Biochemist: This site mixes hydrophobic helical surface with acidic side chains, so a binder has to cover nonpolar groups without stranding charges away from water. The target is a DUF2591 domain-containing protein from Gammaproteobacteria, and the binder is a nanobody.

Target sequence: MNVATLEGKELDYWMYKHACEVLENNGTKEEFESGYADGRFHFCEDKALLPDLLETYTINLQRLAGEWLASTSGHSYYADSPLVAANRLVIALRFGSNVEE

Starting nanobody: QVQLVESGGGLVQAEGSLRLSCLVSGDTFGAYLAGWYRQAPGKQREFVARILWGTIIFYADSVRGRFTISKDNSKKTLYLQMGSLQPEDTAVYYCRLLRPGDYWGQGTQVTVSS

Co-folded model of the target and the binder:
């Protein structure tokens, strides 16, 4: 599946997979997995994530022709919202431009 | 390089409060996880509180409801507000940033007297 087309629950799922990799190293993964299964996390809709994603991954945002471009280190992704664009970029930085389940 | 400096530790009576600060200096404050850990004498270092992507917060069961983690990006500072302190909270407290690279502070002593 092309990362440039991920949205909604599919986009949230790949953000969840990335978070699980980070948490596996420090012991809170089970609490996080339970919260995700209960529908408590909506990464592509939770605007509160955006400042920390931009800082953590060194993301630049630009408004361009009615869309948002998220970019870092020669990688870029477009979306109708800055949060979706940033989420797509984060997933691509970790998993590449195509993801498979 | 990233350097973490804890402050705010000290001696406090039981049921007291302290606020720990972790000042982050260097290129960036951004991290996958930011958090607090502690090590009591003769024990392994343990997780206290942490934040995933600045918004998803985890607490150890022993401190839930008594401690509050927060961060201030403009000041590049991670905080731990500790309330209802008990002698069992006596430990060296460390802040941590997990990003590309795993960074720890030198620690600050918290001593809670009965």
């Amino acid at each position: 599946m092309n990362v440039a087309t991920l949205e909604g629950k599919e986009l949230d799922y790949w953000m969840y997979k990335h978070a699980c990799e980070v948490l596996e190293n420090n012991g809170t993964k089970e609490e996080f997995e339970s919260g995700y299964a209960d529908g408590r996390f909506h990464f592509c809709e939770d605007k509160a994530l955006l400042p920390d994603l931009l800082e953590t991954y060194t993301i630049n945002l630009q408004r361009l022709a009615g869309e948002w471009l998220a970019s870092t280190s020669g990688h870029s992704y477009y979306a109708d919202s800055p949060l979706v664009a940033a989420n797509r970029l984060v997933i691509a930085l970790r998993f590449g431009s195509n993801v498979e389940e | 390089q990233v350097q973490l400096v804890e402050s705010g530790g000290g001696l406090v009576q039981a049921e007291g409060s302290l606020r720990l600060s972790c000042l982050v200096s260097g290129d960036t404050f951004g991290a996958y996880l930011a958090g607090w850990y502690r090590q009591a004498p003769g024990k392994q270092r343990e997780f206290v509180a942490r934040i995933l992507w600045g918004t998803i917060i985890f607490y150890a069961d022993s401190v839930r409801g008594r401690f509050t983690i927060s961060k201030d990006n403009s000041k590049k500072t991670l905080y731990l507000q500790m309330g209802s302190l008990q002698p069992e909270d006596t430990a060296v407290y460390y802040c941590r940033l997990l990003r590309p690279g795993d960074y720890w502070g030198q620690g600050t002593q918290v001593t809670v007297s009965s």

Structural biologist: Every structure and outcome here comes from a computer prediction, and none from a measurement of binding. Numbering runs sequentially along each chain, without an antibody scheme. Each candidate is built on and compared with the template, the best design so far.

Biochemist: Take T28N, in CDR1. The binder's Thr28 just grazes the target's Glu55.

Structural biologist: That comes out far behind in the prediction, with no reliable placement on the target. So light a contact doesn't explain so large an effect.

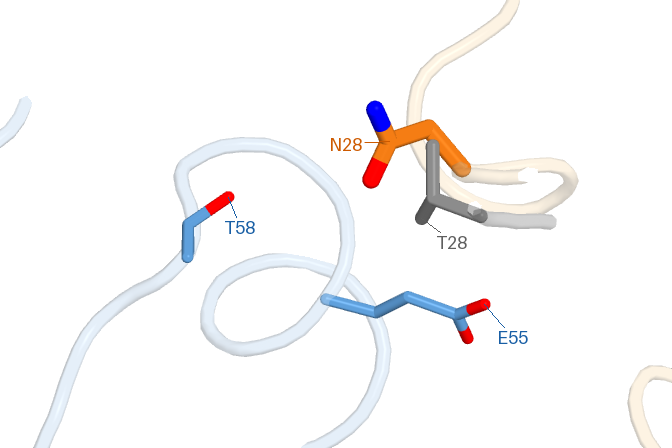
T28N near the target's Glu55 and Thr58, with the old side chain gray, the new one orange and target residues blue. These views use one predicted model apiece and draw its polar contacts as dashes; a bond that most other predictions lack is treated as absent in the text.

Biochemist: What about A31N? The backbone of Ala31 hydrogen-bonds to the target's Thr56.

Structural biologist: It also lands far behind, and the complex is too uncertain to read. Asparagine could make the same backbone bond, so perhaps its larger, polar side chain disturbs the loop.

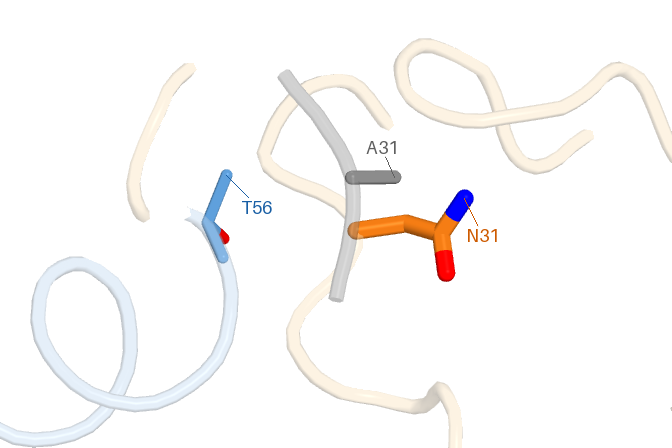
A31N beside the target's Thr56.

Biochemist: In CDR2, Trp53 lies against the target's Met15, His18, Ala19, Phe43, Leu49 and Leu53, and hydrogen-bonds to its Tyr57. What does W53F do?

Structural biologist: The prediction puts it far behind, without a dependable binding mode. Phenylalanine is smaller and lacks the indole NH, so it probably fills this pocket less well and cannot supply that side-chain hydrogen bond.

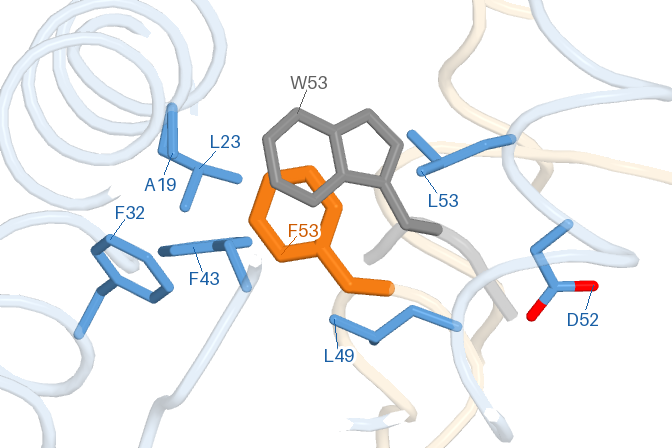
W53F among target residues including Ala19, Phe43, Leu49 and Leu53.

Biochemist: Consider G30N, Y32F, G54P and I56A together. On the target, Gly30 bonds through its backbone to Glu55, Tyr32 rests on Val22, Thr56 and Tyr57, Gly54 brushes Asp52, and Ile56 meets Phe32 and Phe41.

Structural biologist: This candidate comes out far behind and has no trustworthy placement. Proline may strain CDR2, and alanine offers less hydrophobic surface, but no single replacement can be blamed.

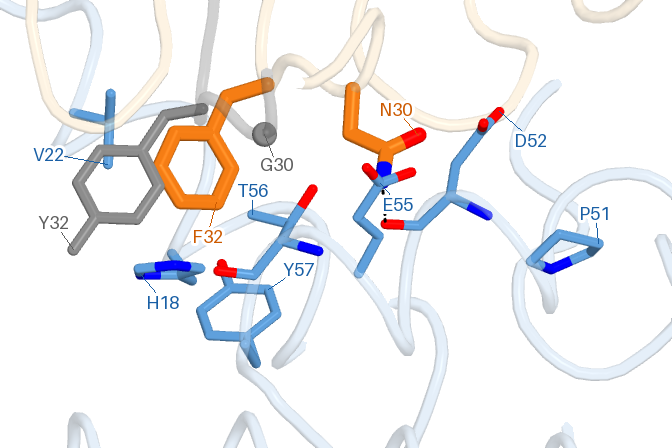
Y32F and G30N, with target residues including Val22, Glu55, Thr56 and Tyr57.

Biochemist: And L52T? The binder's Leu52 sits against the target's Leu23 and Phe32.

Structural biologist: Far behind in the prediction, again with the complex unresolved. Threonine is shorter and brings a hydroxyl to a nonpolar patch, which plausibly suits leucine's shape and chemistry better.

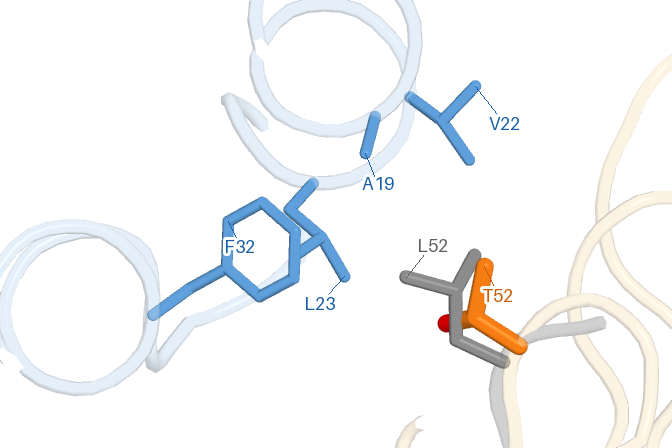
L52T facing the target's Ala19, Val22, Leu23 and Phe32.

Biochemist: Suppose L52I comes with G30R, R96T and L98R. Besides the Gly30 and Leu52 contacts we've covered, Leu98 in CDR3 skims the target's Val22, while Arg96 has no steady partner.

Structural biologist: The set falls far behind, and no convincing complex emerges. Isoleucine branches close to the backbone, as threonine does, and may fit poorly, though the other replacements could equally be responsible.

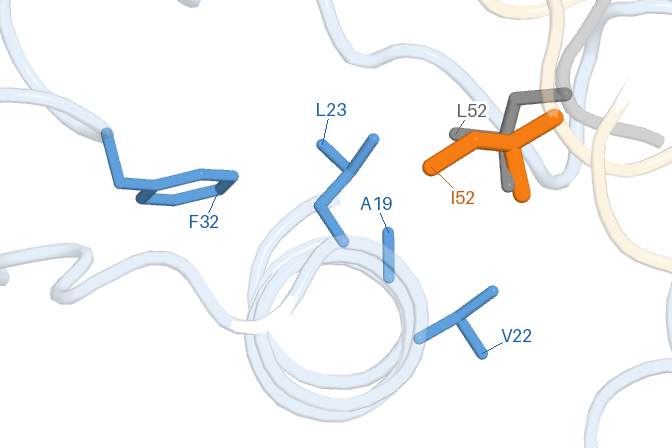
L52I with the target's Ala19, Val22, Leu23 and Phe32.

Biochemist: How does G30W fare alone, given the glycine's backbone bond to the target's Glu55?

Structural biologist: It comes out behind. Trp30 lies on the target's Asp52 and Glu55 and hydrogen-bonds to the latter. However, the binder's Ala31 and Trp53 lose their hydrogen bonds, and its Thr55 leaves the target's Ala48. The bulky ring seems to gain local contact by displacing its neighbours.

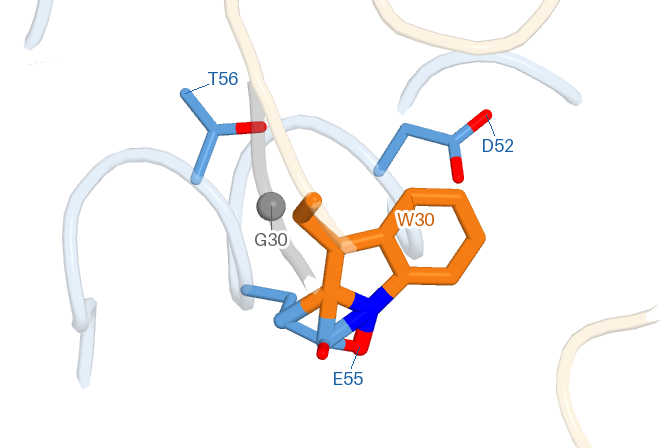
G30W beside the target's Asp52, Glu55 and Thr56.

Biochemist: And G30D, at that same glycine next to the target's Glu55?

Structural biologist: The prediction places it far behind and cannot settle on a complex. Repulsion is a reasonable guess, since the new carboxylate would approach the target's Asp52 and Glu55.

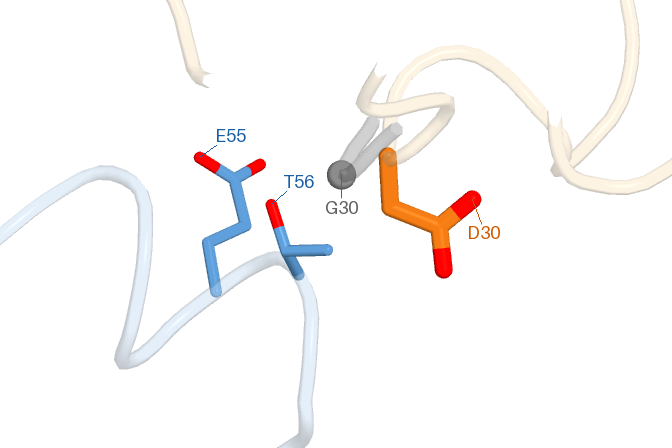
G30D near the target's Glu55 and Thr56.

Biochemist: The binder's Phe58 contacts the target's Leu23, Thr28, Glu31 and Phe32. What happens with F58Y?

Structural biologist: It ends up far behind, with no credible placement. The only addition is a hydroxyl, which may lack room or a hydrogen-bond partner where the ring meets the target.

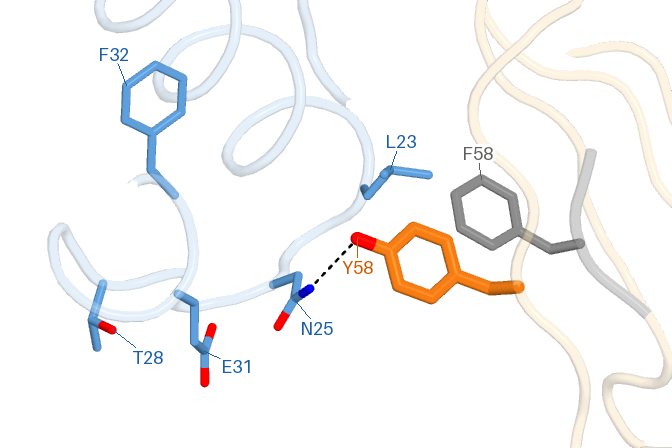
F58Y among the target's Leu23, Asn25, Thr28, Glu31 and Phe32.

Biochemist: Take R50L, G54L, F58I and R96Y. Arg50 hydrogen-bonds to the target's Asn26, Gly54 brushes its Asp52, Phe58 covers the patch just described, and Arg96 is unengaged.

Structural biologist: Together they come out behind. On the target, Leu50 reaches Thr28, Leu54 meets Asp52, and both Tyr96 and the binder's Tyr37 bond to Asn26. Ile58 retains only the target's Leu23 and Phe32, and the salt bridge from binder Arg64 to target Glu31 disappears. Those losses may outweigh the gains, though the replacements can't be separated.

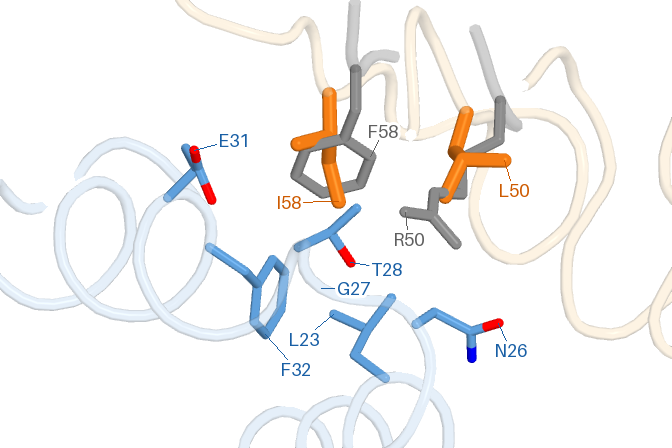
F58I and R50L, with target residues including Leu23, Asn26, Thr28 and Phe32.

Biochemist: What about Y32M? The tyrosine rests on the target's Val22, Thr56 and Tyr57.

Structural biologist: This comes out ahead in the prediction and becomes the template. Met32 keeps the target's Val22 and picks up its His18, which the binder's Trp53 releases. The binder's Phe47, Arg50 and Leu98 gain contacts with the target's Asn26, Glu24 and Val22, respectively. A flexible, nonpolar chain probably follows this helix better than a rigid ring does.

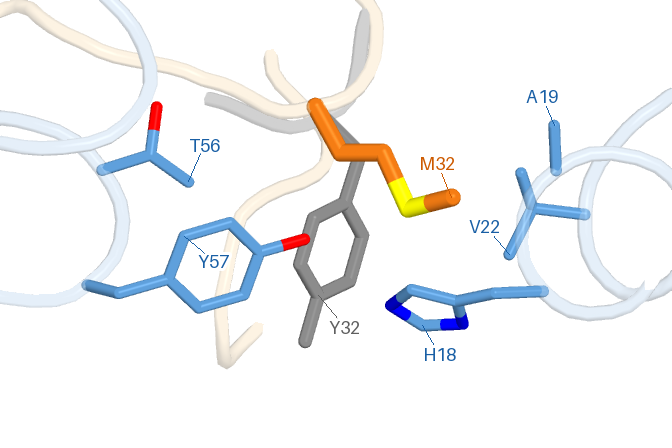
Y32M with the target's His18, Ala19, Val22, Thr56 and Tyr57.

Biochemist: From there, consider M32E, W53F, T55V and P100R. On the target, Met32 touches His18 and Val22, Trp53 occupies its pocket by Tyr57, Thr55 meets Ala48, and Pro100 grazes Thr56.

Structural biologist: The combination falls behind. Glu32 hydrogen-bonds to the target's Tyr57, while Phe53 stays in the pocket without that bond or the contact with target Met15. Val55 meets the target's Leu49, and Arg100 finds no lasting partner. I suspect the smaller ring and the charge beside the target's Val22, but neither is isolated here.

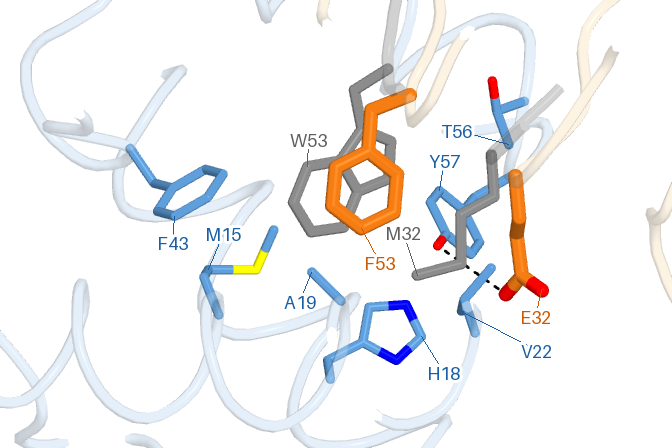
W53F and M32E, with target residues including Met15, His18, Val22 and Tyr57.

Biochemist: And G30E, G54A, T55L and R99K? Gly30 bonds to the target's Glu55 and Thr55 meets its Ala48, while Gly54 and Arg99 only brush its Asp52 and Thr56, respectively.

Structural biologist: The prediction has them behind the template. On the target, Glu30 touches Thr56, Ala54 touches Asp52, and Leu55 turns to Asp46. Lys99 makes no steady contact, and the binder's Ala31 loses its backbone bond. Adding an acid near an acidic stretch while moving a leucine toward an aspartate may be a poor trade.

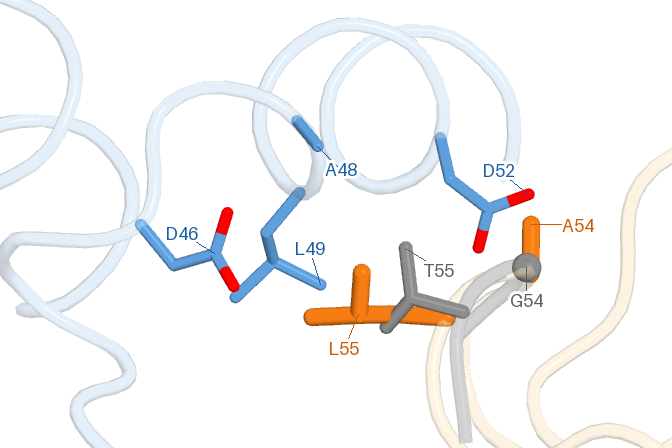
T55L and G54A near the target's Asp46, Ala48, Leu49 and Asp52.

Biochemist: How about T28S, G30P, T55V and P100R? On the target, Thr28 grazes Glu55, Gly30 bonds to it, Thr55 meets Ala48, and Pro100 skims Thr56.

Structural biologist: These come out ahead, and all carry into the new template. Pro30 lies against the target's Asp52 and Glu55, and Val55 covers its Ala48 and Leu49. Ser28 and Arg100 make little or no contact. The binder's Asn73 gains a hydrogen bond to the target's Asp52, although Ala31 loses its backbone bond. Proline may steady CDR1, and valine swaps a hydroxyl for a methyl on a nonpolar patch, but the credit belongs to the group.

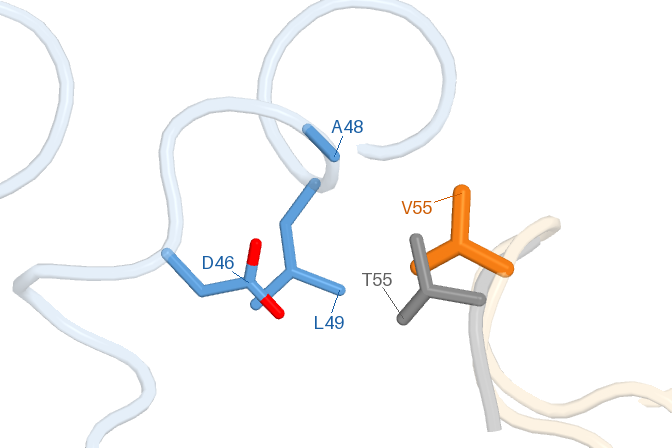
T55V beside the target's Asp46, Ala48 and Leu49.

Biochemist: The binder's Leu33 leans on the target's Val22. What does L33Y give?

Structural biologist: A candidate far behind in the prediction, with no reliable arrangement of the two chains. The longer, rigid side chain may be too large for the space against this helix.

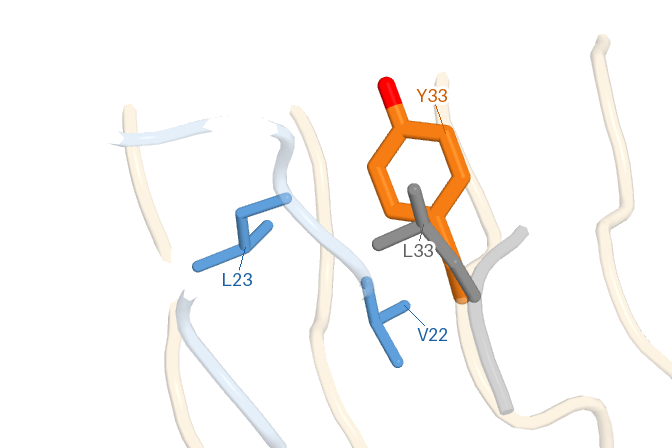
L33Y facing the target's Val22 and Leu23.

Biochemist: What about R50L alone? In this template, Arg50 hydrogen-bonds to the backbone of the target's Leu23.

Structural biologist: It moves ahead and becomes the template. Leu50 only lightly touches the target's Leu23 and Thr28, but binder Met32 gains target Ala19, and binder Phe47 gains target Thr28. Removing a long, charged side chain may let the surrounding surfaces settle together. The same replacement appeared in a group that fell behind on an earlier template, so a group's outcome is no verdict on each member.

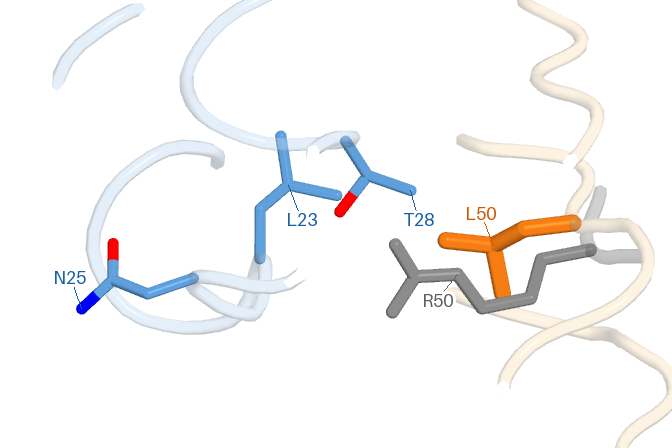
R50L with the target's Leu23, Asn25 and Thr28.

Biochemist: Arg96 now forms a salt bridge with the target's Glu24. How does R96N compare?

Structural biologist: It comes out behind in the prediction. Asn96 holds no steady contact, presumably because it is too short and lacks the charge. Some contacts appear elsewhere, but the binder's Pro30 leaves the target's Asp52, and its Arg99 loses a bond to the backbone of target Glu55.

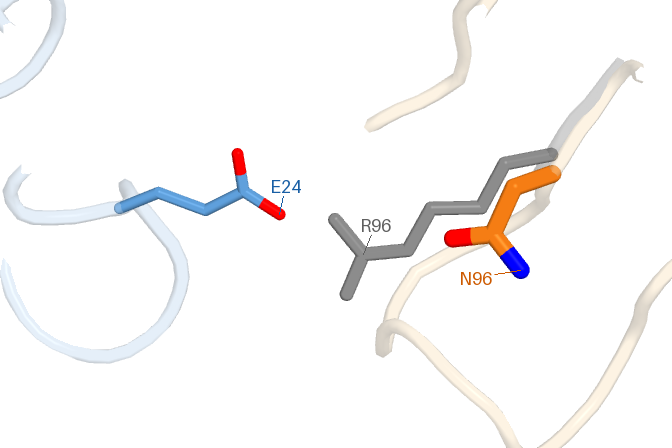
R96N near the target's Glu24.

Biochemist: Take A31L, L52P, G54S and L98F. On the target, Ala31 grazes Thr56, Leu52 now sits on Ala19 and Phe32, Gly54 brushes Asp52, and Leu98 rests on Val22.

Structural biologist: That candidate drops far behind, and the nanobody shifts position. Ser54 hydrogen-bonds to the target's Asp52 and Phe98 keeps its Val22, but Leu31 has no steady partner. Pro52 trades the target's Phe32 for its Leu23, and the binder's Met32 leaves target His18 and Ala19. Proline may reshape CDR2, though any of these replacements could contribute.

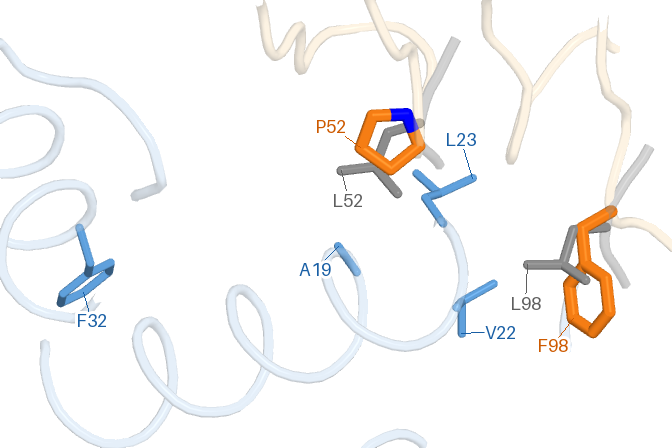
L52P and L98F with the target's Ala19, Val22, Leu23 and Phe32.

Biochemist: Which design is best overall?

Structural biologist: The template carrying T28S, G30P, Y32M, R50L, T55V and P100R. It comes out far ahead of the starting nanobody in the prediction, with a confidently modelled interface.

Final nanobody: QVQLVESGGGLVQAEGSLRLSCLVSGDSFPAMLAGWYRQAPGKQREFVALILWGVIIFYADSVRGRFTISKDNSKKTLYLQMGSLQPEDTAVYYCRLLRRGDYWGQGTQVTVSS

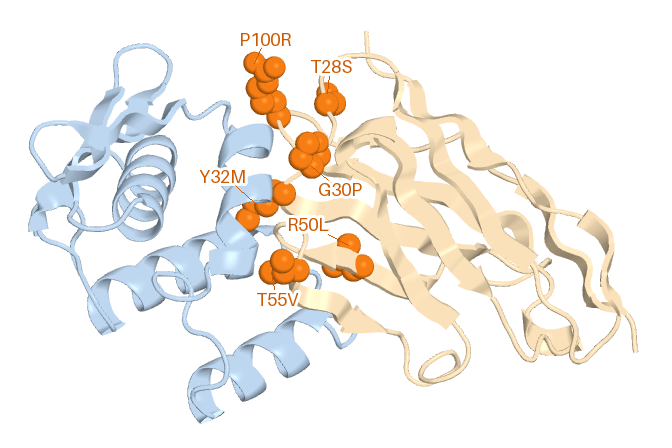
The whole final complex, with the target pale blue, the binder pale orange and side chains that differ from the start as orange spheres.

Biochemist: So what does this target want from a binder?

Structural biologist: The predictions favor a closely fitted hydrophobic centre. CDR2 supplies Trp53 for the pocket by the target's Tyr57, Leu52 and Phe58 against its Phe32, Val55 over its Ala48 and Leu49, and Ile56 against its Phe41 and Phe43. The binder's Met32, Leu33 and Leu98 cover the target's Val22. A flexible, nonpolar chain is preferred at binder position 32 and leucine over arginine at 50, while Pro30 and Val55 have support only as part of a group.

Around that centre, the predictions favor partners for the target's acids: Arg96 for Glu24, Arg64 for Glu31, and Lys71 and Asn73 for Asp52. The binder's Arg99 adds hydrogen bonds from target Glu55 to Thr58. On the binder, they argue against acid or great bulk at 30, asparagine at 28, 31 or 96, tyrosine at 33 or 58, threonine at 52, and a smaller ring at 53.